# Side-chain replacements in a minibinder against a Nitrosomonas CopZ zinc binding domain-containing protein

The starting design was a 92-residue helical minibinder set against a CopZ zinc binding domain-containing protein from Nitrosomonas, possibly a single domain of it. All structures and binding outcomes below were computed, not measured.

Target sequence: MNCKTCGKDLGLGPRYVLLDETQICLWRAPDAMPEVNIGEAAILGYYCCEQHAIEAASSYLTLAGAEATWPDVLPIENCGICKESFNTNLWHKVLTLSKERGHVEKPEIINNKYVARFCQKCNPVV

Starting design: RDYREWIRELAERQERLGLMTRADRERVEELVRDPDGLTDPAGYAAYLEIQQRAVARQRRQIASSGGKISDEQLAAYLEDRDELRAELEELQ

Predicted structure:
């Protein structure tokens, strides 16, 4: 597979994956660790380096009228579009950046970051 | 509401679904057995990293299967979500 930005062959080495997904965070107690679950997920592209992945994320955010907020996983998060807070116990859209290596069918996940979260009012048209 | 038992059950389910390695699930068990395992900052951080990997694997399974959660997984999430929503609404 090749970097969507520059066409570099990615092989089995480290690569970045940009994903558009829906997520729900289930909190059993106010200060407890959440159970995070994915409802839908689509790969937007593979990239050879973080710079190209961030450029792609910026393009997606611009089309959505949004900004990167680099959120954690919290009970209440701010929307990347309207900046209003919302409850993550409800299904909501997330732009996600993952780093992985190995075969695409069984990748080793190196790390994962969230670029932005979107409230239900600002759900982008699918 | 045994928070530590809930974490154990979650990790066991994640392993059965192919979302968590046996090594990571055993590490979660160690953290849960230790009275201070999840309140200690290093233990908490280790648990979060394990969960981040499991969630990342879940999103890859879903992306590979046509981009949707299974009906079984959805039913489980909706049941949990509805219970939590009702509790939150009672507090308001």
């Amino acid at each position: 597979m090749n970097c969507k930005t520059c066409g570099k062959d990615l092989g089995l080495g480290p690569r970045y994956v940009l994903l558009d997904e829906t997520q729900i965070c289930l909190w059993r107690a106010p200060d407890a660790m959440p159970e995070v679950n994915i409802g839908e997920a689509a790969i937007l592209g593979y990239y050879c380096c973080e710079q190209h992945a961030i450029e792609a994320a910026s393009s997606y955010l611009t089309l959505a009228g949004a900004e990167a907020t680099w959120p954690d996983v919290l009970p209440i998060e701010n929307c990347g579009i309207c900046k209003e807070s919302f409850n993550t116990n409800l299904w909501h859209k997330v732009l996600t950046l993952s780093k992985e290596r190995g075969h695409v069918e069984k990748p080793e996940i190196i790390n994962n970051k969230y670029v932005a979260r979107f409230c239900q009012k600002c759900n982008p048209v699918v | 509401r045994d928070y530590r038992e809930w974490i154990r059950e979650l990790a066991e389910r994640q392993e059965r679904l192919g979302l968590m390695t046996r090594a990571d699930r055993e590490r979660v068990e160690e953290l849960v057995r230790d009275p201070d395992g999840l309140t200690d900052p290093a233990g908490y951080a280790a648990y979060l990293e394990i969960q981040q990997r499991a969630v990342a694997r879940q999103r890859r399974q879903i992306a590979s299967s046509g981009g949707k959660i299974s009906d079984e997984q959805l039913a489980a999430y909706l049941e949990d979500r509805d219970e939590l929503r009702a509790e939150l609404e009672e507090l308001q």

Binder helix 3 lay across the target's strands, where R59 formed a salt bridge with target E21 and R60 with target E100. In the following loop, binder G67 and I69 made backbone hydrogen bonds to target A41 and G39. Helix 1 met target R28 and E35, while helix 4 reached target L26, R28, N37 and W91. Each mutant was built on and compared with the best design so far, called the baseline.

## 1. R59I, R60Y, R85Y

If R59I, R60Y and R85Y were made, binding would probably be severely compromised. The mutant could not be placed reliably on the target. Binder R85 had made no stable contact, so the likelier cause was the loss of the arginines that paired with target E21 and E100.

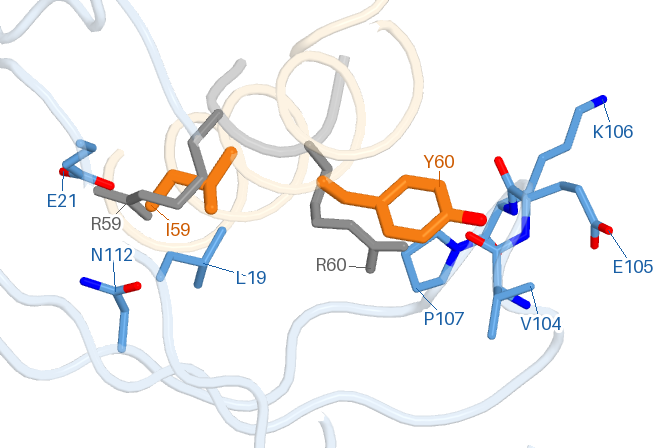
R59I and R60Y, overlaid on the earlier pose near target L19, E21, V104 and P107, with old side chains gray, new ones orange and target residues blue. The close-ups each come from a single predicted structure, whose polar contacts are dashed; the text counts only contacts that most of the models share.

## 2. R60G, Y77T, D80I

The predicted result of R60G, Y77T and D80I was that binding deteriorated. No dependable binding mode emerged. The replacements removed the charges that paired with target E100 and R28, along with the ring resting against target N37 and W91. Glycine may also have destabilized helix 3, but these effects could not be separated.

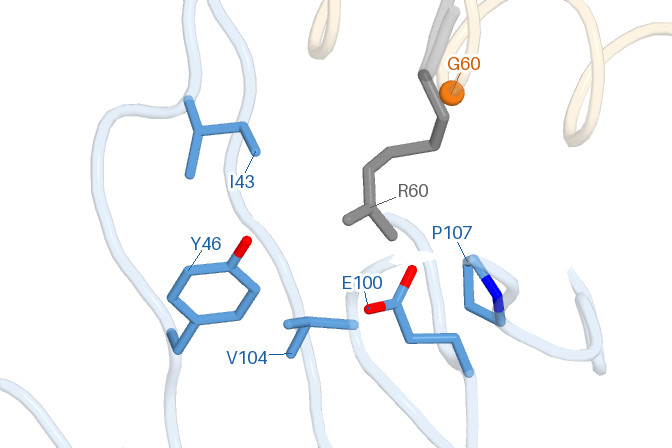
R60G, overlaid on the earlier pose near target Y46, E100, V104 and P107.

## 3. L10R, Q52Y

The L10R, Q52Y mutant was predicted to bind less tightly than the baseline. Its position on the target was uncertain. Binder L10 had touched target E35, and Q52 had hydrogen-bonded to the backbone of target N112. A bulky tyrosine may have fitted poorly there, although the arginine could also have been responsible.

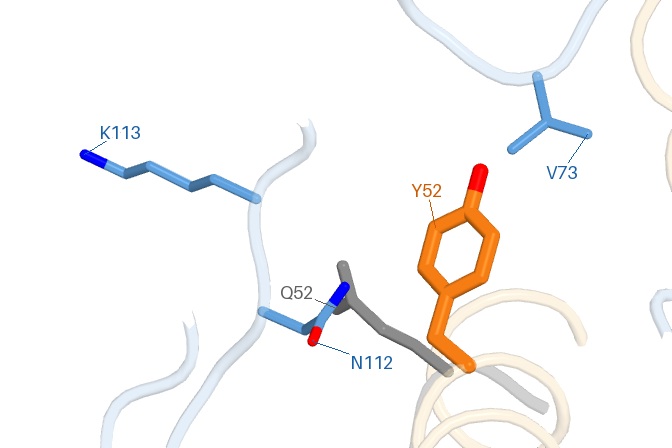
Q52Y, overlaid on the earlier pose near target V73, N112 and K113.

## 4. L10F, Y44G

With L10F and Y44G, the modelled grip on the target loosened. No reliable complex was obtained. Glycine removed the binder ring that had lain against target M33 and put a flexible residue in a helix, both plausible costs. The effect of phenylalanine beside target E35 remained unknown.

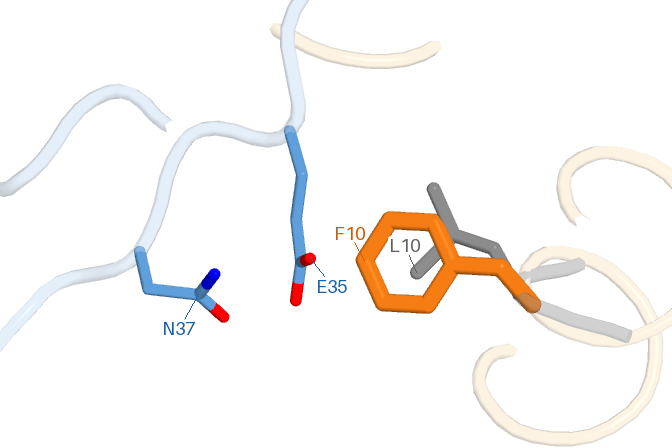
L10F beside target E35 and N37.

## 5. Q58T, R59Y, A63M

Under Q58T, R59Y and A63M, predicted affinity fell sharply. The mutant's placement was unresolved, leaving only the old contacts as a guide. Threonine may have been too short to bond with the backbone of target I38, tyrosine lacked the charge to pair with target E21, and methionine may have crowded target A41 and I43.

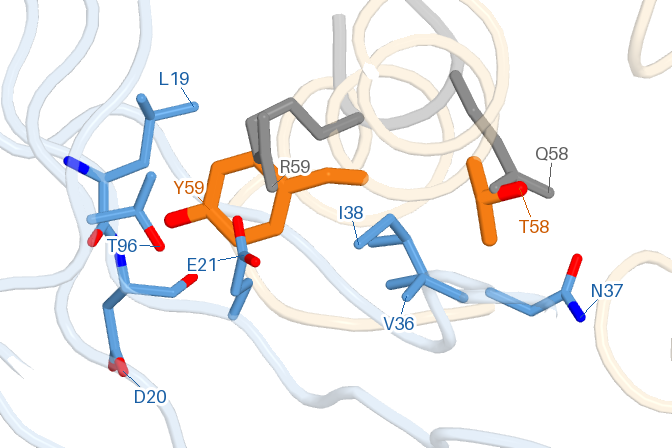
R59Y and Q58T, overlaid on the earlier pose near target L19, E21, I38 and T96.

## 6. R1K, Q52S, R59H

If R1K, Q52S and R59H were introduced, binding would probably suffer. The prediction gave no trustworthy arrangement of the chains. Binder R1 had only grazed target R28, whereas Q52 and R59 had both hydrogen-bonded to target N112. Histidine, shorter than arginine and mostly neutral, was probably also a poor partner for target E21.

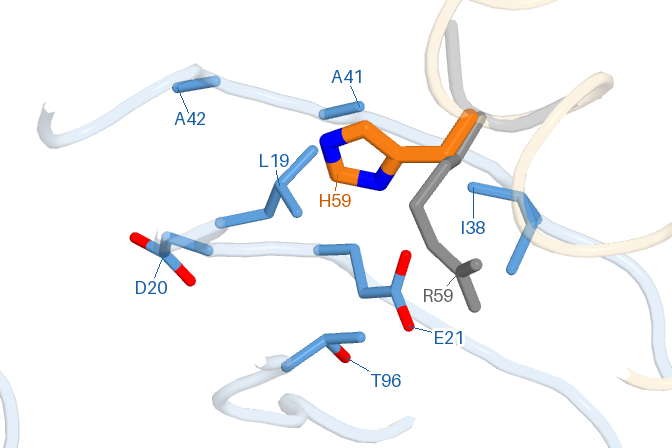
R59H among target L19, E21, I38 and T96.

## 7. L48Y

For L48Y, the computed result was that binding improved. Leucine had made no lasting contact, but tyrosine reached target M33, whose flexible, sulfur-containing side chain suits aromatic rings. Elsewhere, binder Q52 gained a hydrogen bond to target Y114, and binder L38 lost contact with target M33. The new aromatic packing plausibly explained the gain, and this mutant became the baseline.

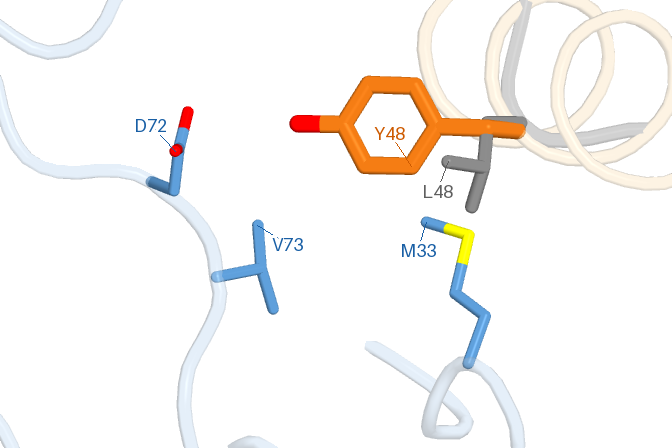
L48Y beside target M33, D72 and V73.

## 8. A56Q, R59L, L88V

The A56Q, R59L, L88V mutant was expected to bind far less tightly than the baseline. It found no well-defined position on the target. Leucine could reproduce neither the salt bridge to target E21 nor the hydrogen bond to target N112. Glutamine may also have crowded target I109, and valine shortened a side chain that had touched target L26.

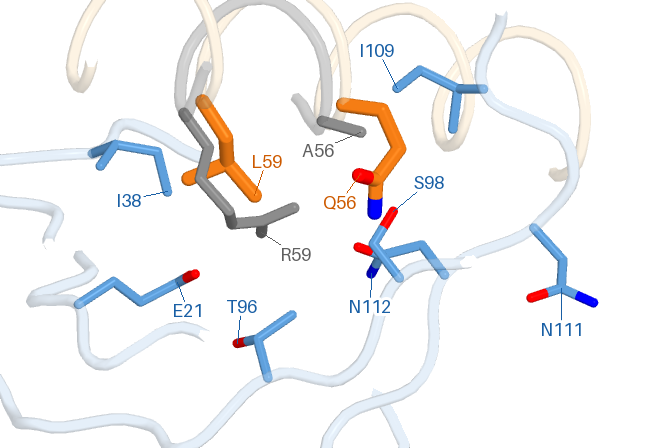
R59L and A56Q, overlaid on the earlier pose near target E21, T96, I109 and N112.

## 9. L10Y, I62V, D80E

With L10Y, I62V and D80E, the predicted grip tightened. Binder Y10 kept the contact with target E35, and V62 added target A41 to the existing contacts with I38 and E40. Binder D80 had no stable contact in the baseline, whereas the longer E80 lay against target L26 and formed a salt bridge with target R28, despite the like charge of nearby target E35.

Binder Q51 also gained hydrogen bonds to the backbone of target P34 and V36, as did binder R60 to target Y46. No single replacement could be credited, and all three were carried forward.

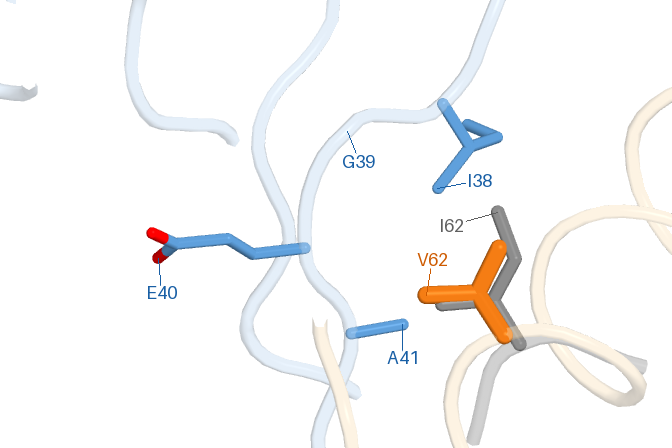
I62V beside target I38, G39, E40 and A41.

## 10. R57K, E80W

Under R57K and E80W, computed affinity held about steady, and the baseline was kept. Binder R57 had only brushed target I109, while K57 hydrogen-bonded to the backbone of target P107. W80 gave up the salt bridge but rested against target L26 and R28. These new contacts may have offset the lost charge pair, although hydrogen bonds also rearranged elsewhere, with binder Q51 losing those to the target backbone.

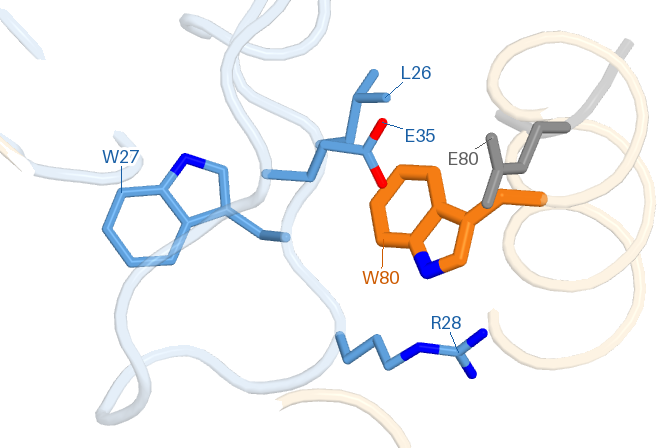
E80W near target L26, W27, R28 and E35, with the old binder overlaid on the new pose.

## 11. L84Y

If L84Y were made, binding would probably be greatly weakened. Tyrosine retained leucine's contacts with target L26 and R28, reached target W27 and N89, and hydrogen-bonded to the W27 backbone. However, binder Y3 lost its bond to the backbone of target M33, and binder R60 lost target I43 and Y46. The larger ring may have gained local contacts at the expense of the overall fit.

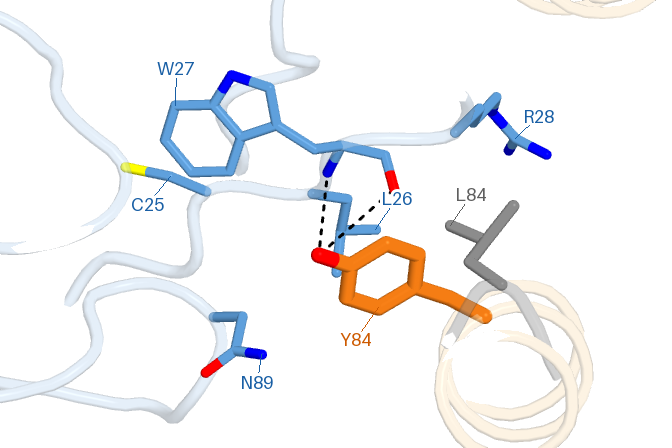
L84Y among target L26, W27, R28 and N89.

## 12. Y3A, Q51Y, E80R

The prediction for Y3A, Q51Y and E80R was that binding deteriorated markedly. Alanine lost the hold of binder Y3 on target A32 and M33. Binder Y51 lay against target M33 and P34, keeping the backbone bond to P34 but not to V36, and R80 paired with target E35 where E80 had paired with R28. The binder shifted, and its Y44 and V55 lost target M33 and I38, respectively. This displacement may have outweighed the new contacts.

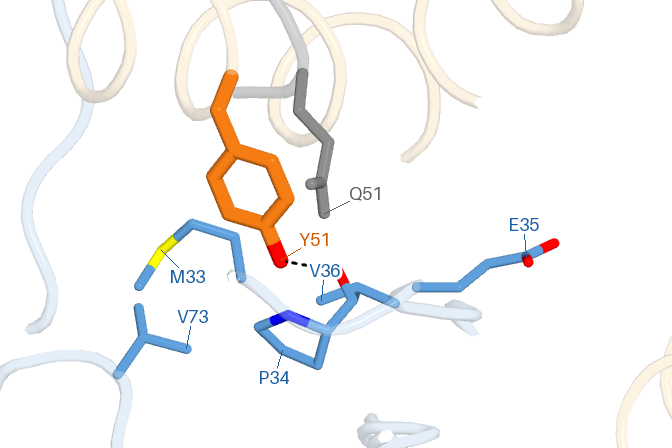
Q51Y beside target M33, P34, E35 and V36.

## 13. W6F

Taken alone, W6F was predicted to give weaker binding than the baseline. Phenylalanine touched target R28 and E35, as tryptophan had, while binder Y3 and Q51 lost hydrogen bonds to the target backbone and binder Y10 and Q58 gained them. The contacts did not clearly explain the result, though tryptophan's broader ring may have covered the site better.

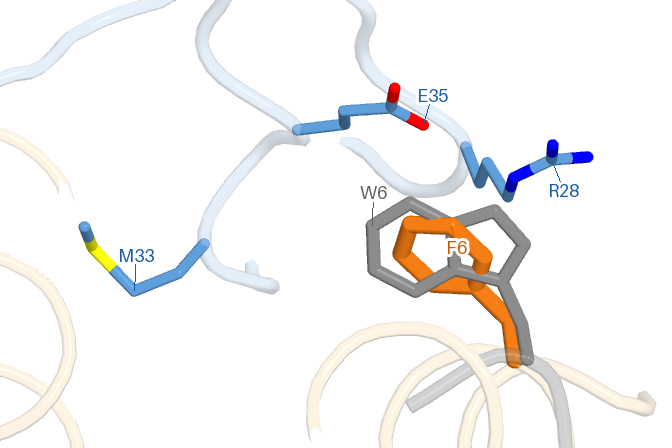
W6F beside target R28, M33 and E35.

## 14. L88V

The modelled grip of the L88V mutant loosened considerably. In this baseline, binder L88 sat against target A29 and P30, whereas valine only skimmed target W27. Binder Q51, Q58 and K68 also lost interactions with target V36, N37 and E40, respectively. Valine probably lacked the reach for this patch, and its β-branched shape is less favorable in a helix.

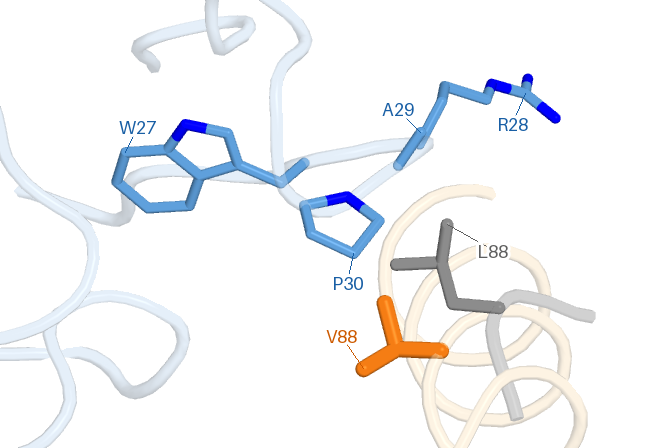
L88V near target W27, R28, A29 and P30.

## 15. I69M, L91R

Under I69M and L91R, predicted affinity rose substantially. Binder M69 kept the packing and backbone hydrogen bond with target G39 but lost isoleucine's contact with target W91. Binder R91 made only glancing contact with target R28, where leucine had made no stable contact.

These local changes did not explain so large a gain. A broader adjustment may have contributed, since binder Y48 gained a hydrogen bond to target D72 and binder Y10 to the backbone of target V36, although binder Q51 and V55 lost contacts. Both replacements entered the baseline.

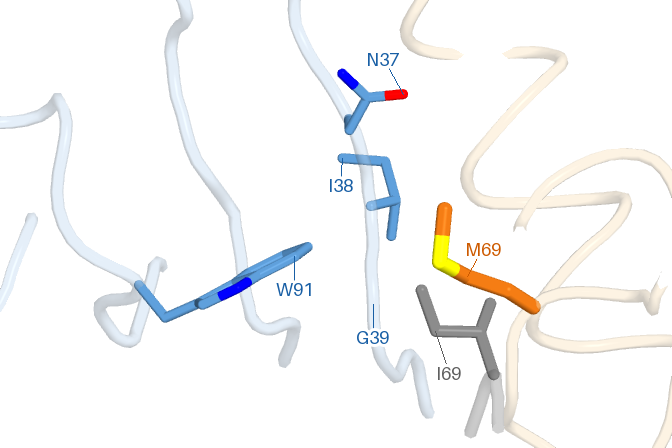
I69M beside target N37, I38, G39 and W91.

## 16. Q52I, R59M

If Q52I and R59M were made, binding would probably be compromised. Binder I52 met target M33 and N112, where glutamine had been only loosely engaged. M59 preserved arginine's packing with target L19, E21 and T96, but lost the salt bridge, the hydrogen bonds to target T96 and N112, and contact with target I38. This suggested that the site needed arginine's charged tip as well as its long stem, though R59M was not tested alone.

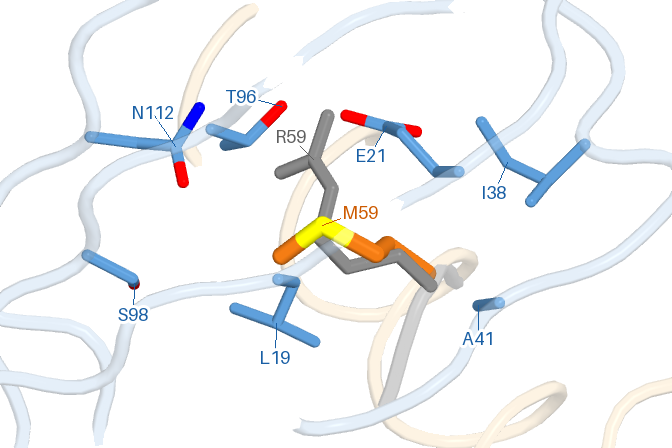
R59M among target L19, E21, I38, T96 and N112.

## 17. Y77L

For Y77L, the computed result was that binding deteriorated severely. Leucine still touched target L26, N37 and W91 but no longer reached I24. Binder Y10 and Q58 lost their bonds to the backbone of target V36, and contacts gained elsewhere apparently did not compensate. The long, flat tyrosine probably filled this largely hydrophobic patch more completely.

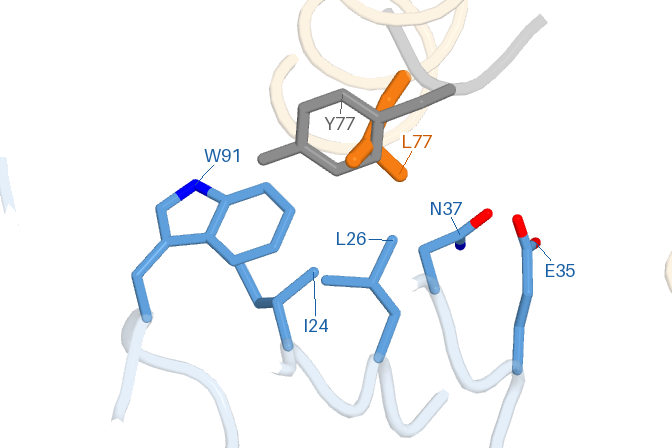
Y77L among target I24, L26, N37 and W91.

## The resulting design and the target's preferences

The best design was mutant 15, which carried L10Y, L48Y, I62V, I69M, D80E and L91R and was predicted to bind far better than the start.

Final design: RDYREWIREYAERQERLGLMTRADRERVEELVRDPDGLTDPAGYAAYYEIQQRAVARQRRQVASSGGKMSDEQLAAYLEERDELRAELEERQ

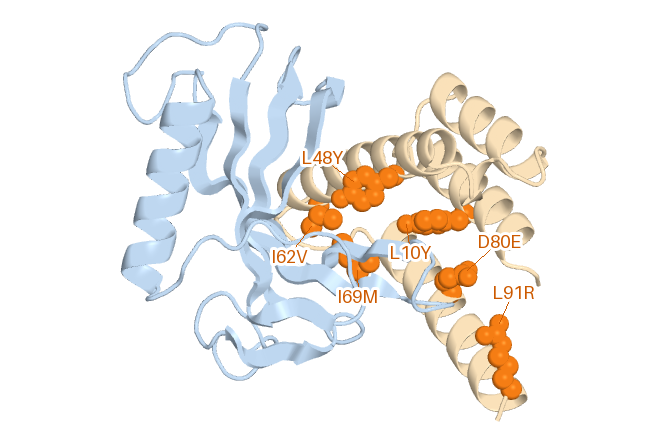
The whole final complex, with the target pale blue, the binder pale orange and side chains that differ from the start shown as orange spheres.

The predictions favored arginines at binder positions 59 and 60, pairing with target E21 and E100 while covering the neighboring nonpolar surface. Every mutant that replaced either fared worse, though always with other replacements present. Around them, the favored design kept compact side chains at 56, 62 and 63, and bonded to the target backbone through Q58 and the main chain at 67 and 69.

Single replacements gave the clearest guidance. The predictions preferred tyrosine at binder position 48 beside target M33, tryptophan at 6 against target R28 and E35, tyrosine at 77 over target I24, L26 and W91, and leucines at 84 and 88. Binder Y10, V62 and E80 were favored only as a group, as were M69 and R91. Position 80 also tolerated tryptophan when accompanied by R57K.

The changes to avoid, by these predictions, were removing the central arginines, shrinking the side chains at binder positions 6, 77 or 88, and enlarging 84 to tyrosine. Added local contacts did not ensure better predicted binding when the rest of the interface was disturbed.